The starting design is an antibody Fv set against a helix-turn-helix protein. Its heavy-chain loops lie mostly on the target's helices, while its light-chain loops follow a neighbouring target loop. Every structure and binding outcome here is a computed prediction, with no laboratory measurement behind it.

Target: MFPNLKAEMARRNISIKEISNVLGVSEKTVRNYLNGRSKISWFDVIKIQNSFFPELKVGYLFDINLKDHSFNN

Starting design: VH: QVQLVQSGAEVKKPGSSVKVSCKASGGFLNVDTISWVRQAPGQGLEYLGWINTAIGRTKYNEKFKGRVTITADKSTSTAYMELSSLRSEDTAVYYCARKMFDPKTPVYKLYWGQGTMVTVSS VL: DVVMTQSPLSLPVTLGQPASISCRSSQSLDGEYYVPMLYWFQQRPGQSPRRLIYKVSNRDSGVPDRFSGSGSGTDFTLKISRVEAEDVGVYYCMQLLQFPYTFGQGTKLEIK

Computed backbone of the complex, before any changes:
């Protein structure tokens, strides 16, 4: 879930641990946000965007566009 | 109340180093970023770099690469900017600025320290 | 580095009249996936800078509504609808899209 967020994290070498520290939650909780098992709050979305990606639109970062997954190769 | 208090003015010789402190009165929050900006006398503003105080990640303006070090001490809620190999053109007021999330309003707030004059003279 | 160019650099204004400050970036601050990261700061004589406007047009907390920001691409404007004596100072635009973040040269606003 959130393929653009994962791509930008990889591009910038931003870890699950760093995200978890900024949000004040466990690494497991962050993994659950990223795999879709848990819903992420609007405030946590804003915290991630402003802390790591302030120049990128929230709509881009948290897009769940399934087309990108199907064209992956 | 959130206030940023910087260390006092300093007079330094060329070739030496200076370390300016910036204390956050409410303590650091886990989304705080501390930026450092300087202003030479009668001149505009110049950005030095930032630190995320929760994780210690930093970014430096390449103009100052190798001369600027930004650190934070969570236990004292204090950020530091150290500038080495000082030159006369480093004479400036140095400001810290804190970007912090306010959960009551989903807008980041920005606070400035009072500034620290650093004079580099022979 | 993205160069930010302000115009005018000196702005004498009659009390109660409007003022307008232009800021131009050497590169577009717009993009399909990018927030237009353009801020305006005020620095009153002898004081630290204060943010007035963030992300082109959003007034910061406690900023009077006589201040407004606008623009896109490379061209941005700060307007003061009715200048008051407390508005004396230097105004800076700043881009936060591409590191290092850079400021304009400043516009000194004075009451004539």
């Amino acid at each position: 879930m959130f393929p653009n967020l994962k791509a930008e994290m990889a591009r910038r070498n931003i870890s699950i641990k760093e995200i978890s520290n900024v949000l004040g939650v466990s690494e497991k909780t962050v993994r659950n946000y990223l795999n879709g098992r848990s819903k992420i709050s609007w405030f946590d979305v804003i915290k991630i965007q402003n802390s790591f990606f302030p120049e990128l639109k929230v709509g881009y970062l948290f897009d769940i566009n399934l087309k990108d997954h199907s064209f992956n190769n | 109340q959130v206030q940023l208090v910087q260390s006092g003015a300093e007079v330094k010789k060329p070739g030496s180093s200076v370390k300016v402190s910036c204390k956050a009165s409410g303590g650091f929050l886990n989304v705080d970023t501390i930026s450092w900006v300087r202003q030479a006398p009668g001149q505009g503003l110049e950005y030095l770099g930032w630190i995320n105080t929760a994780i210690g990640r930093t970014k430096y303006n390449e103009k100052f690469k190798g001369r600027v070090t930004i650190t934070a001490d969570k236990s004292t809620s204090t950020a530091y900017m150290e500038l080495s190999s000082l030159r006369s053109e480093d004479t400036a007021v140095y400001y810290c600025a804190r970007k912090m999330f306010d959960p009551k309003t989903p807008v980041y707030k920005l606070y400035w320290g009072q500034g620290t004059m650093v004079t580099v003279s022979s | 580095d993205v160069v930010m160019t302000q115009s005018p650099l000196s702005l004498p204004v009659t009390l109660g009249q409007p003022a307008s400050i232009s800021c131009r970036s050497s590169q577009s601050l717009d993009g399909e996936y990018y927030v237009p990261m353009l801020y305006w700061f005020q620095q009153r004589p002898g004081q630290s800078p204060r943010r007035l406007i963030y992300k082109v047009s959003n007034r910061d907390s406690g900023v009077p509504d006589r201040f407004s920001g606008s623009g896109s691409g490379t061209d941005f404007t700060l307007k003061i609808s009715r200048v008051e004596a407390e508005d004396v100072g230097v105004y800076y635009c700043m881009q936060l899209l591409q590191f290092p973040y850079t400021f304009g040269q400043g516009t000194k606003l004075e009451i004539k």

Residues are numbered sequentially along each chain, without an antibody numbering scheme. Each trial makes one mutation in the reference, the best design so far, which at first is the starting design.

With glutamine in place of heavy-chain Pro106, would predicted binding suffer? No, it would hold steady, and the reference stays. The proline, in CDR-H3, rests against target Phe43, whereas glutamine finds no lasting partner. Heavy-chain Phe101 also loses touch with target Lys47. Neither contact seems essential here.

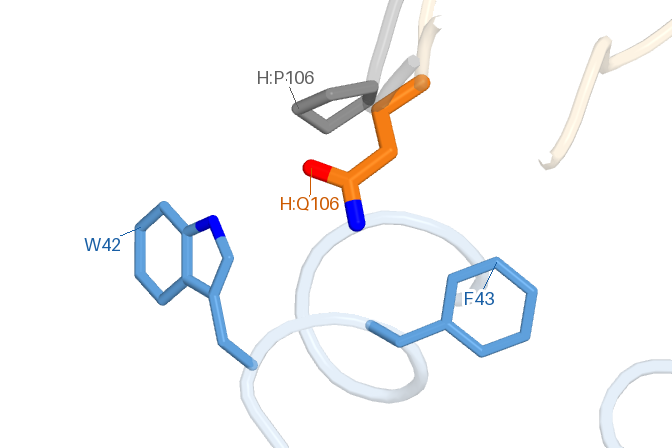
Glutamine (orange) in place of heavy-chain Pro106 (gray), with target Trp42 and Phe43 (blue). The close-ups each come from a single predicted structure, whose polar contacts are dashed; a bond that most other predictions lack is treated as absent in the text.

Would phenylalanine in place of heavy-chain Pro106 tighten or loosen the modelled grip? Likely neither, so proline remains. The aromatic ring keeps the contact with target Phe43 and also reaches Trp42. Since neither shrinking nor enlarging this contact matters, the position probably contributes little.

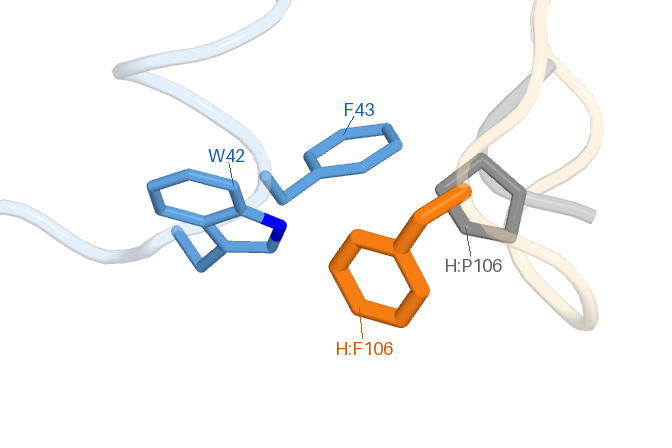
Phenylalanine in place of heavy-chain Pro106, with target Trp42 and Phe43.

Is aspartate in place of light-chain Tyr34 a gain, a loss or neutral? A large predicted loss, and it is dropped. The tyrosine, in CDR-L1, lies against Glu55 and Leu56 in the target loop. The variant cannot be placed reliably on the target, so its contacts are unknown. Repulsion between aspartate and target Glu55 is one possible cause, and loss of the ring is another.

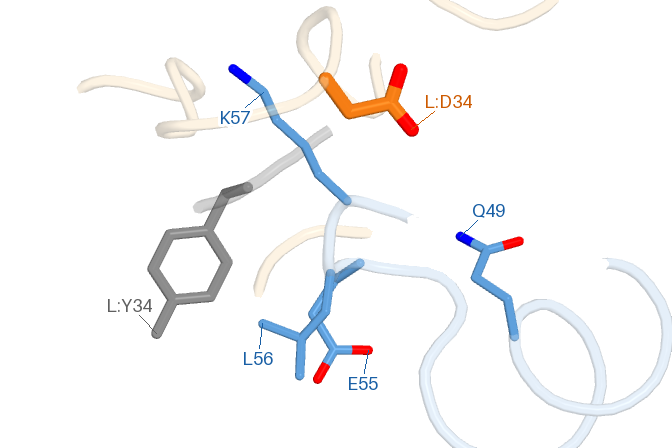
Aspartate in place of light-chain Tyr34, overlaid on the earlier design's pose, with target Gln49, Glu55, Leu56 and Lys57.

Is the variant with asparagine in place of light-chain Tyr34 predicted to bind worse than the reference? No, they are comparable, and tyrosine stays. Asparagine only grazes target Glu55, Leu56 and Lys57, so the ring's packing appears dispensable. Because asparagine is about the size of aspartate but neutral, charge becomes the likelier explanation for the previous trial.

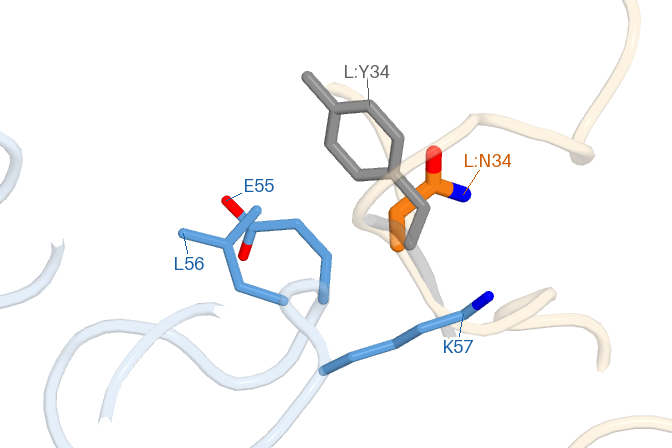
Asparagine in place of light-chain Tyr34, with target Glu55, Leu56 and Lys57.

Alanine in place of heavy-chain Val31: keep or toss? Keep, since predicted binding improves, and this becomes the reference. The valine, in CDR-H1, presses on target Val22 and Lys47, while alanine just brushes target Val22 and Ser51. Meanwhile heavy-chain Pro103 comes to rest on target Phe43. Removing a branched side chain may give the neighbouring loops room to settle against the helices.

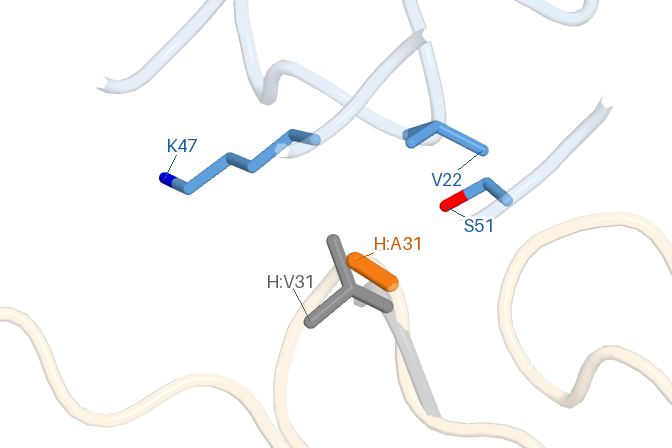
Alanine in place of heavy-chain Val31, with target Val22, Lys47 and Ser51.

Where does leucine in place of heavy-chain Ile55 stand relative to the reference? Far behind in predicted binding, so isoleucine stays. From CDR-H2 it touches target Glu18, Asn21 and Phe52, of which leucine retains only Glu18. Heavy-chain Phe101 and Pro103 lose target Ile46 and Phe43 respectively, and new hydrogen bonds from heavy-chain Asn30 to target Asn21 and from the heavy-chain Pro106 backbone to target Asn50 do not compensate. The two side chains are equal in size but branch at different carbons, which suggests that this site is sensitive to shape.

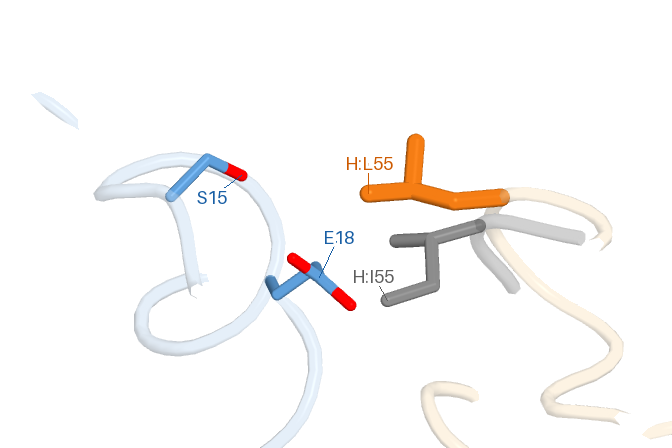
Leucine in place of heavy-chain Ile55, the earlier binder overlaid on the new pose, with target Ser15 and Glu18.

With asparagine in place of heavy-chain Tyr108, would predicted binding suffer? Yes, and the mutation is set aside. This CDR-H3 tyrosine covers target Ile46 and Asn50, one helical turn apart. Asparagine scarcely reaches Asn50, and heavy-chain Phe101 slips off target Phe43. The large ring probably both covers the helix and steadies its own loop.

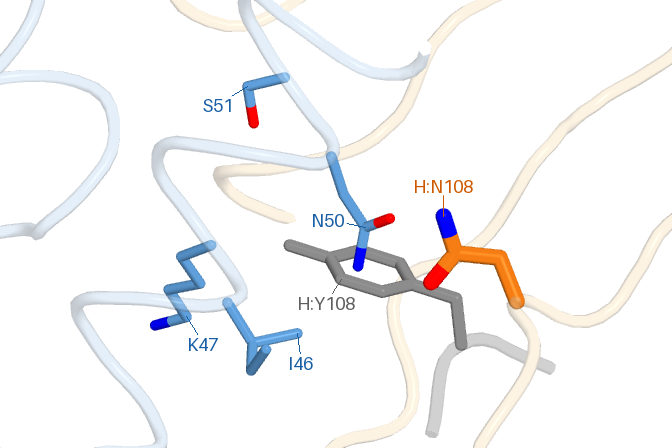
Asparagine in place of heavy-chain Tyr108, with target Ile46, Lys47, Asn50 and Ser51.

Would glutamate in place of light-chain Val35 tighten or loosen the modelled grip? Tighten it, and the mutation joins the reference. Both residues pair their backbone with that of target Glu55 and lie against target Glu55 and Lys57. Elsewhere, heavy-chain Pro103 leaves target Phe43, and light-chain Glu32 loses its backbone hydrogen bond to target Lys57. These contacts do not explain the gain. Attraction to the positive Lys57 is plausible, although no salt bridge appears.

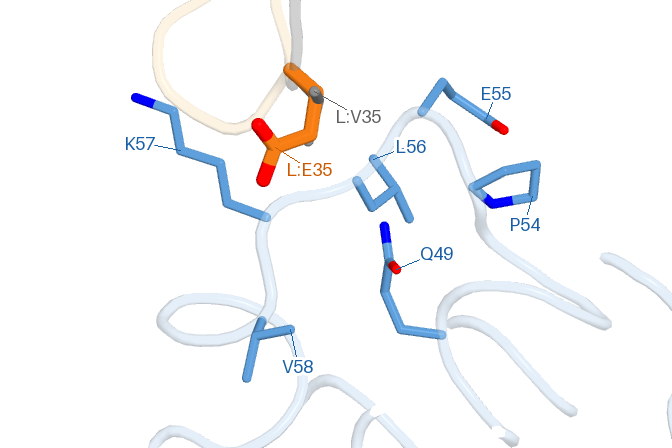
Glutamate in place of light-chain Val35, with target Gln49 and Pro54 through Val58.

Is isoleucine in place of heavy-chain Asn52 a gain, a loss or neutral? A predicted gain, carried forward as the new reference. The asparagine, in CDR-H2, only skims target Val22 and Ser51. Isoleucine sits against target Ser51 and Phe52, and heavy-chain Pro103 regains target Phe43. A nonpolar side chain likely suits the Phe52 ring better than an amide, which is costly to pull away from water.

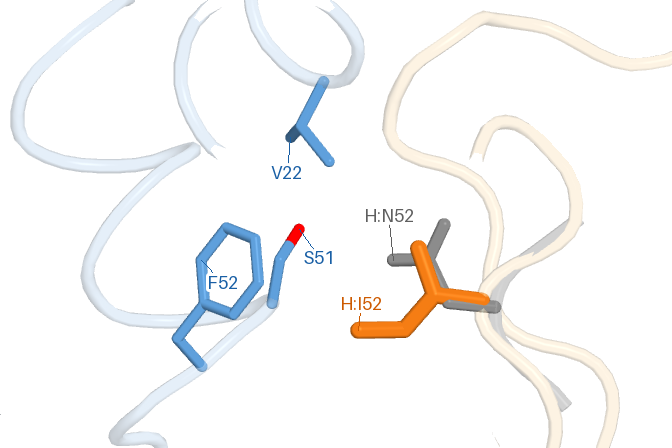
Isoleucine in place of heavy-chain Asn52, with target Val22, Ser51 and Phe52.

In this updated reference, does aspartate in place of light-chain Tyr34 make predicted binding worse? Yes, far worse, and it is rejected. Aspartate trades the tyrosine's contacts with target Glu55 and Leu56 for packing and a backbone hydrogen bond at Lys57. Its neighbours, light-chain Tyr33 and Glu35, lose their backbone pairing with the target loop, and heavy-chain Tyr108 leaves target Ile46. New heavy-chain contacts with target Ser51, Phe52 and Pro54 do not make up for this. A negative charge at this spot may push CDR-L1 away from target Glu55.

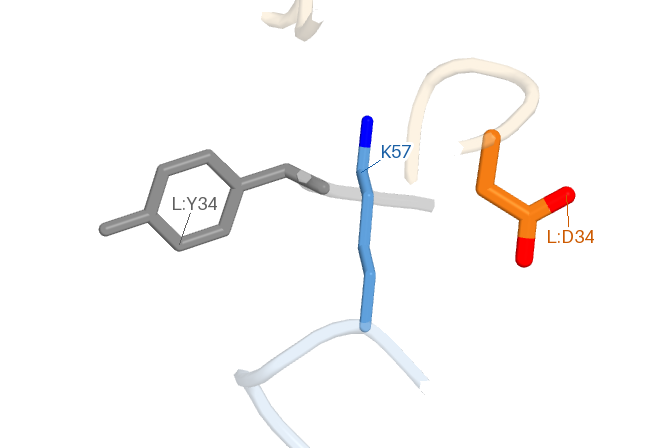
Aspartate in place of light-chain Tyr34, the earlier binder overlaid on the new pose, with target Lys57.

Tyrosine in place of light-chain Glu32: keep or toss? Either, as computed binding is about the same, so the reference is left alone. Both residues make only glancing contact with target Lys57. This CDR-L1 side chain seems too peripheral for its charge or size to count.

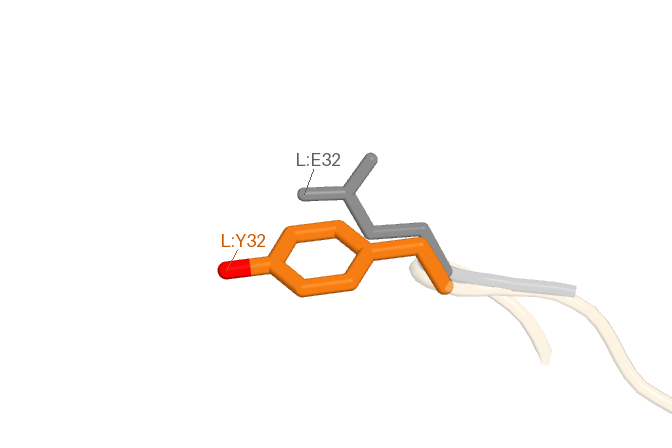
Tyrosine in place of light-chain Glu32, with no target residue near enough to draw.

Where does phenylalanine in place of light-chain Tyr33 stand in predicted binding? Level with the reference, which is retained. Both residues lean on target Tyr60 and form a backbone hydrogen bond with target Lys57. The tyrosine hydroxyl apparently adds little.

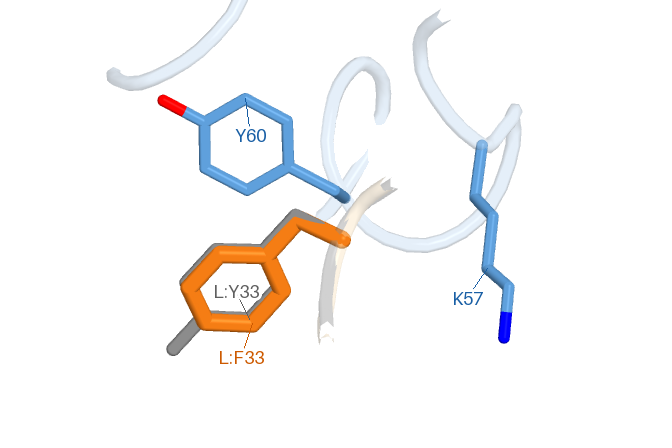
Phenylalanine in place of light-chain Tyr33, with target Lys57 and Tyr60.

With leucine in place of heavy-chain Phe101, would binding be expected to suffer? No, it would hold steady, and phenylalanine stays. The CDR-H3 ring spans target Phe43, Ile46 and Lys47, and leucine keeps all but Ile46. Heavy-chain Pro106 also takes over from Pro103 against target Phe43. A smaller hydrophobic side chain seems enough for this patch.

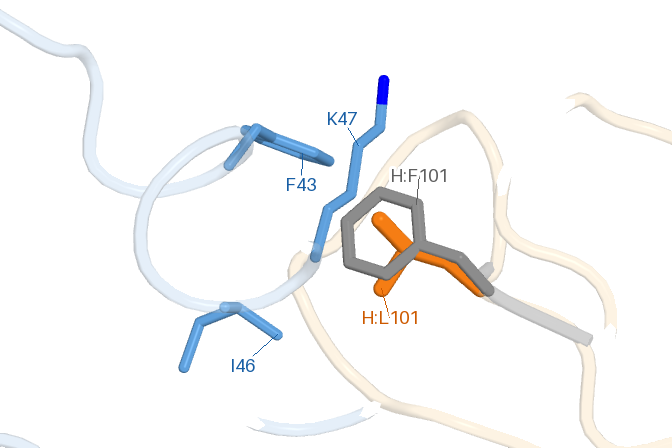
Leucine in place of heavy-chain Phe101, with target Phe43, Ile46 and Lys47.

Would valine in place of light-chain Tyr33 tighten or loosen the modelled grip? Likely neither, leaving the reference unchanged. Valine still meets target Tyr60 and keeps the backbone pairing with target Lys57. Together with the phenylalanine result, this suggests that the backbone matters more here than an aromatic ring.

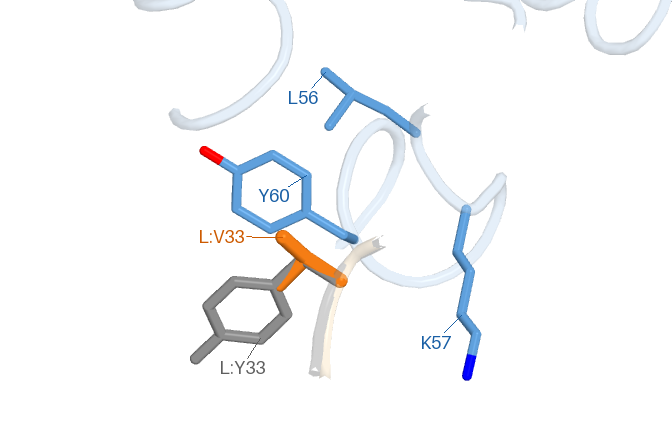
Valine in place of light-chain Tyr33, with target Leu56, Lys57 and Tyr60.

Is phenylalanine in place of light-chain Tyr34 a gain, a loss or neutral? Neutral by prediction, so it is not adopted. Phenylalanine lies on target Glu55 and Leu56 as tyrosine does, although heavy-chain Tyr108 loses target Ile46. Tyrosine, asparagine and phenylalanine all serve here, which fits the inference that aspartate's charge is the difficulty.

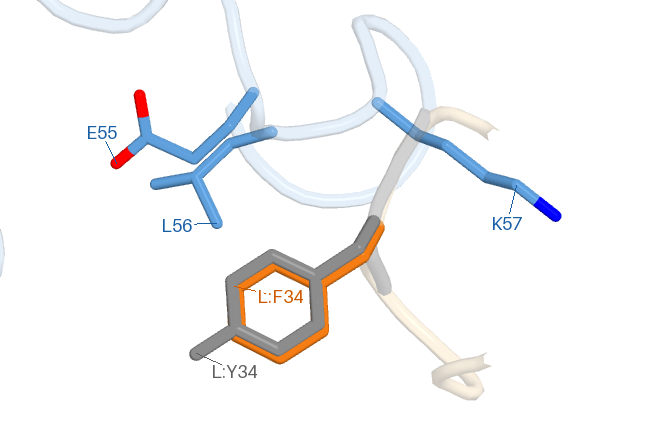
Phenylalanine in place of light-chain Tyr34, with target Glu55, Leu56 and Lys57.

The best design of the series has alanine in place of heavy-chain Val31, isoleucine in place of heavy-chain Asn52 and glutamate in place of light-chain Val35. It ranks far above the start in predicted binding, and its interface is modelled with confidence.

Final design: VH: QVQLVQSGAEVKKPGSSVKVSCKASGGFLNADTISWVRQAPGQGLEYLGWIITAIGRTKYNEKFKGRVTITADKSTSTAYMELSSLRSEDTAVYYCARKMFDPKTPVYKLYWGQGTMVTVSS VL: DVVMTQSPLSLPVTLGQPASISCRSSQSLDGEYYEPMLYWFQQRPGQSPRRLIYKVSNRDSGVPDRFSGSGSGTDFTLKISRVEAEDVGVYYCMQLLQFPYTFGQGTKLEIK

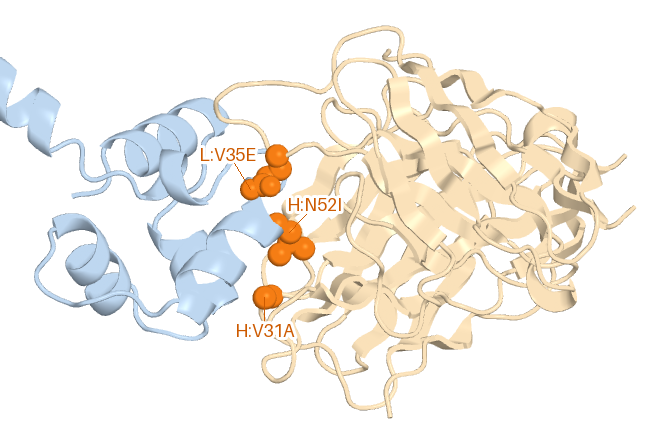
The whole final complex, with the target pale blue, the binder pale orange and the side chains that differ from the start as orange spheres.

Against the target's helices, the predictions favor well-fitted nonpolar side chains: isoleucines at heavy-chain 52 and 55 around target Phe52, a small residue at heavy-chain 31, tyrosine at heavy-chain 108, and phenylalanine or leucine at heavy-chain 101. Heavy-chain Arg57 adds a salt bridge to target Glu18 and a hydrogen bond to the target Asn13 backbone, and heavy-chain Lys99 bonds to the target Asn50 backbone, though no trial tests either residue.

Along the target loop, they favor backbone pairing of light-chain 33 and 35 with target Lys57 and Glu55, glutamate over valine at light-chain 35, and an uncharged residue at light-chain 34. Light-chain Met37 and Leu97, also untested, pack around target Glu55. Heavy-chain 106 and light-chain 32 and 33 tolerate the alternatives tried. The mutations to avoid, by these predictions, are aspartate at light-chain 34, leucine at heavy-chain 55 and, less severely, asparagine at heavy-chain 108.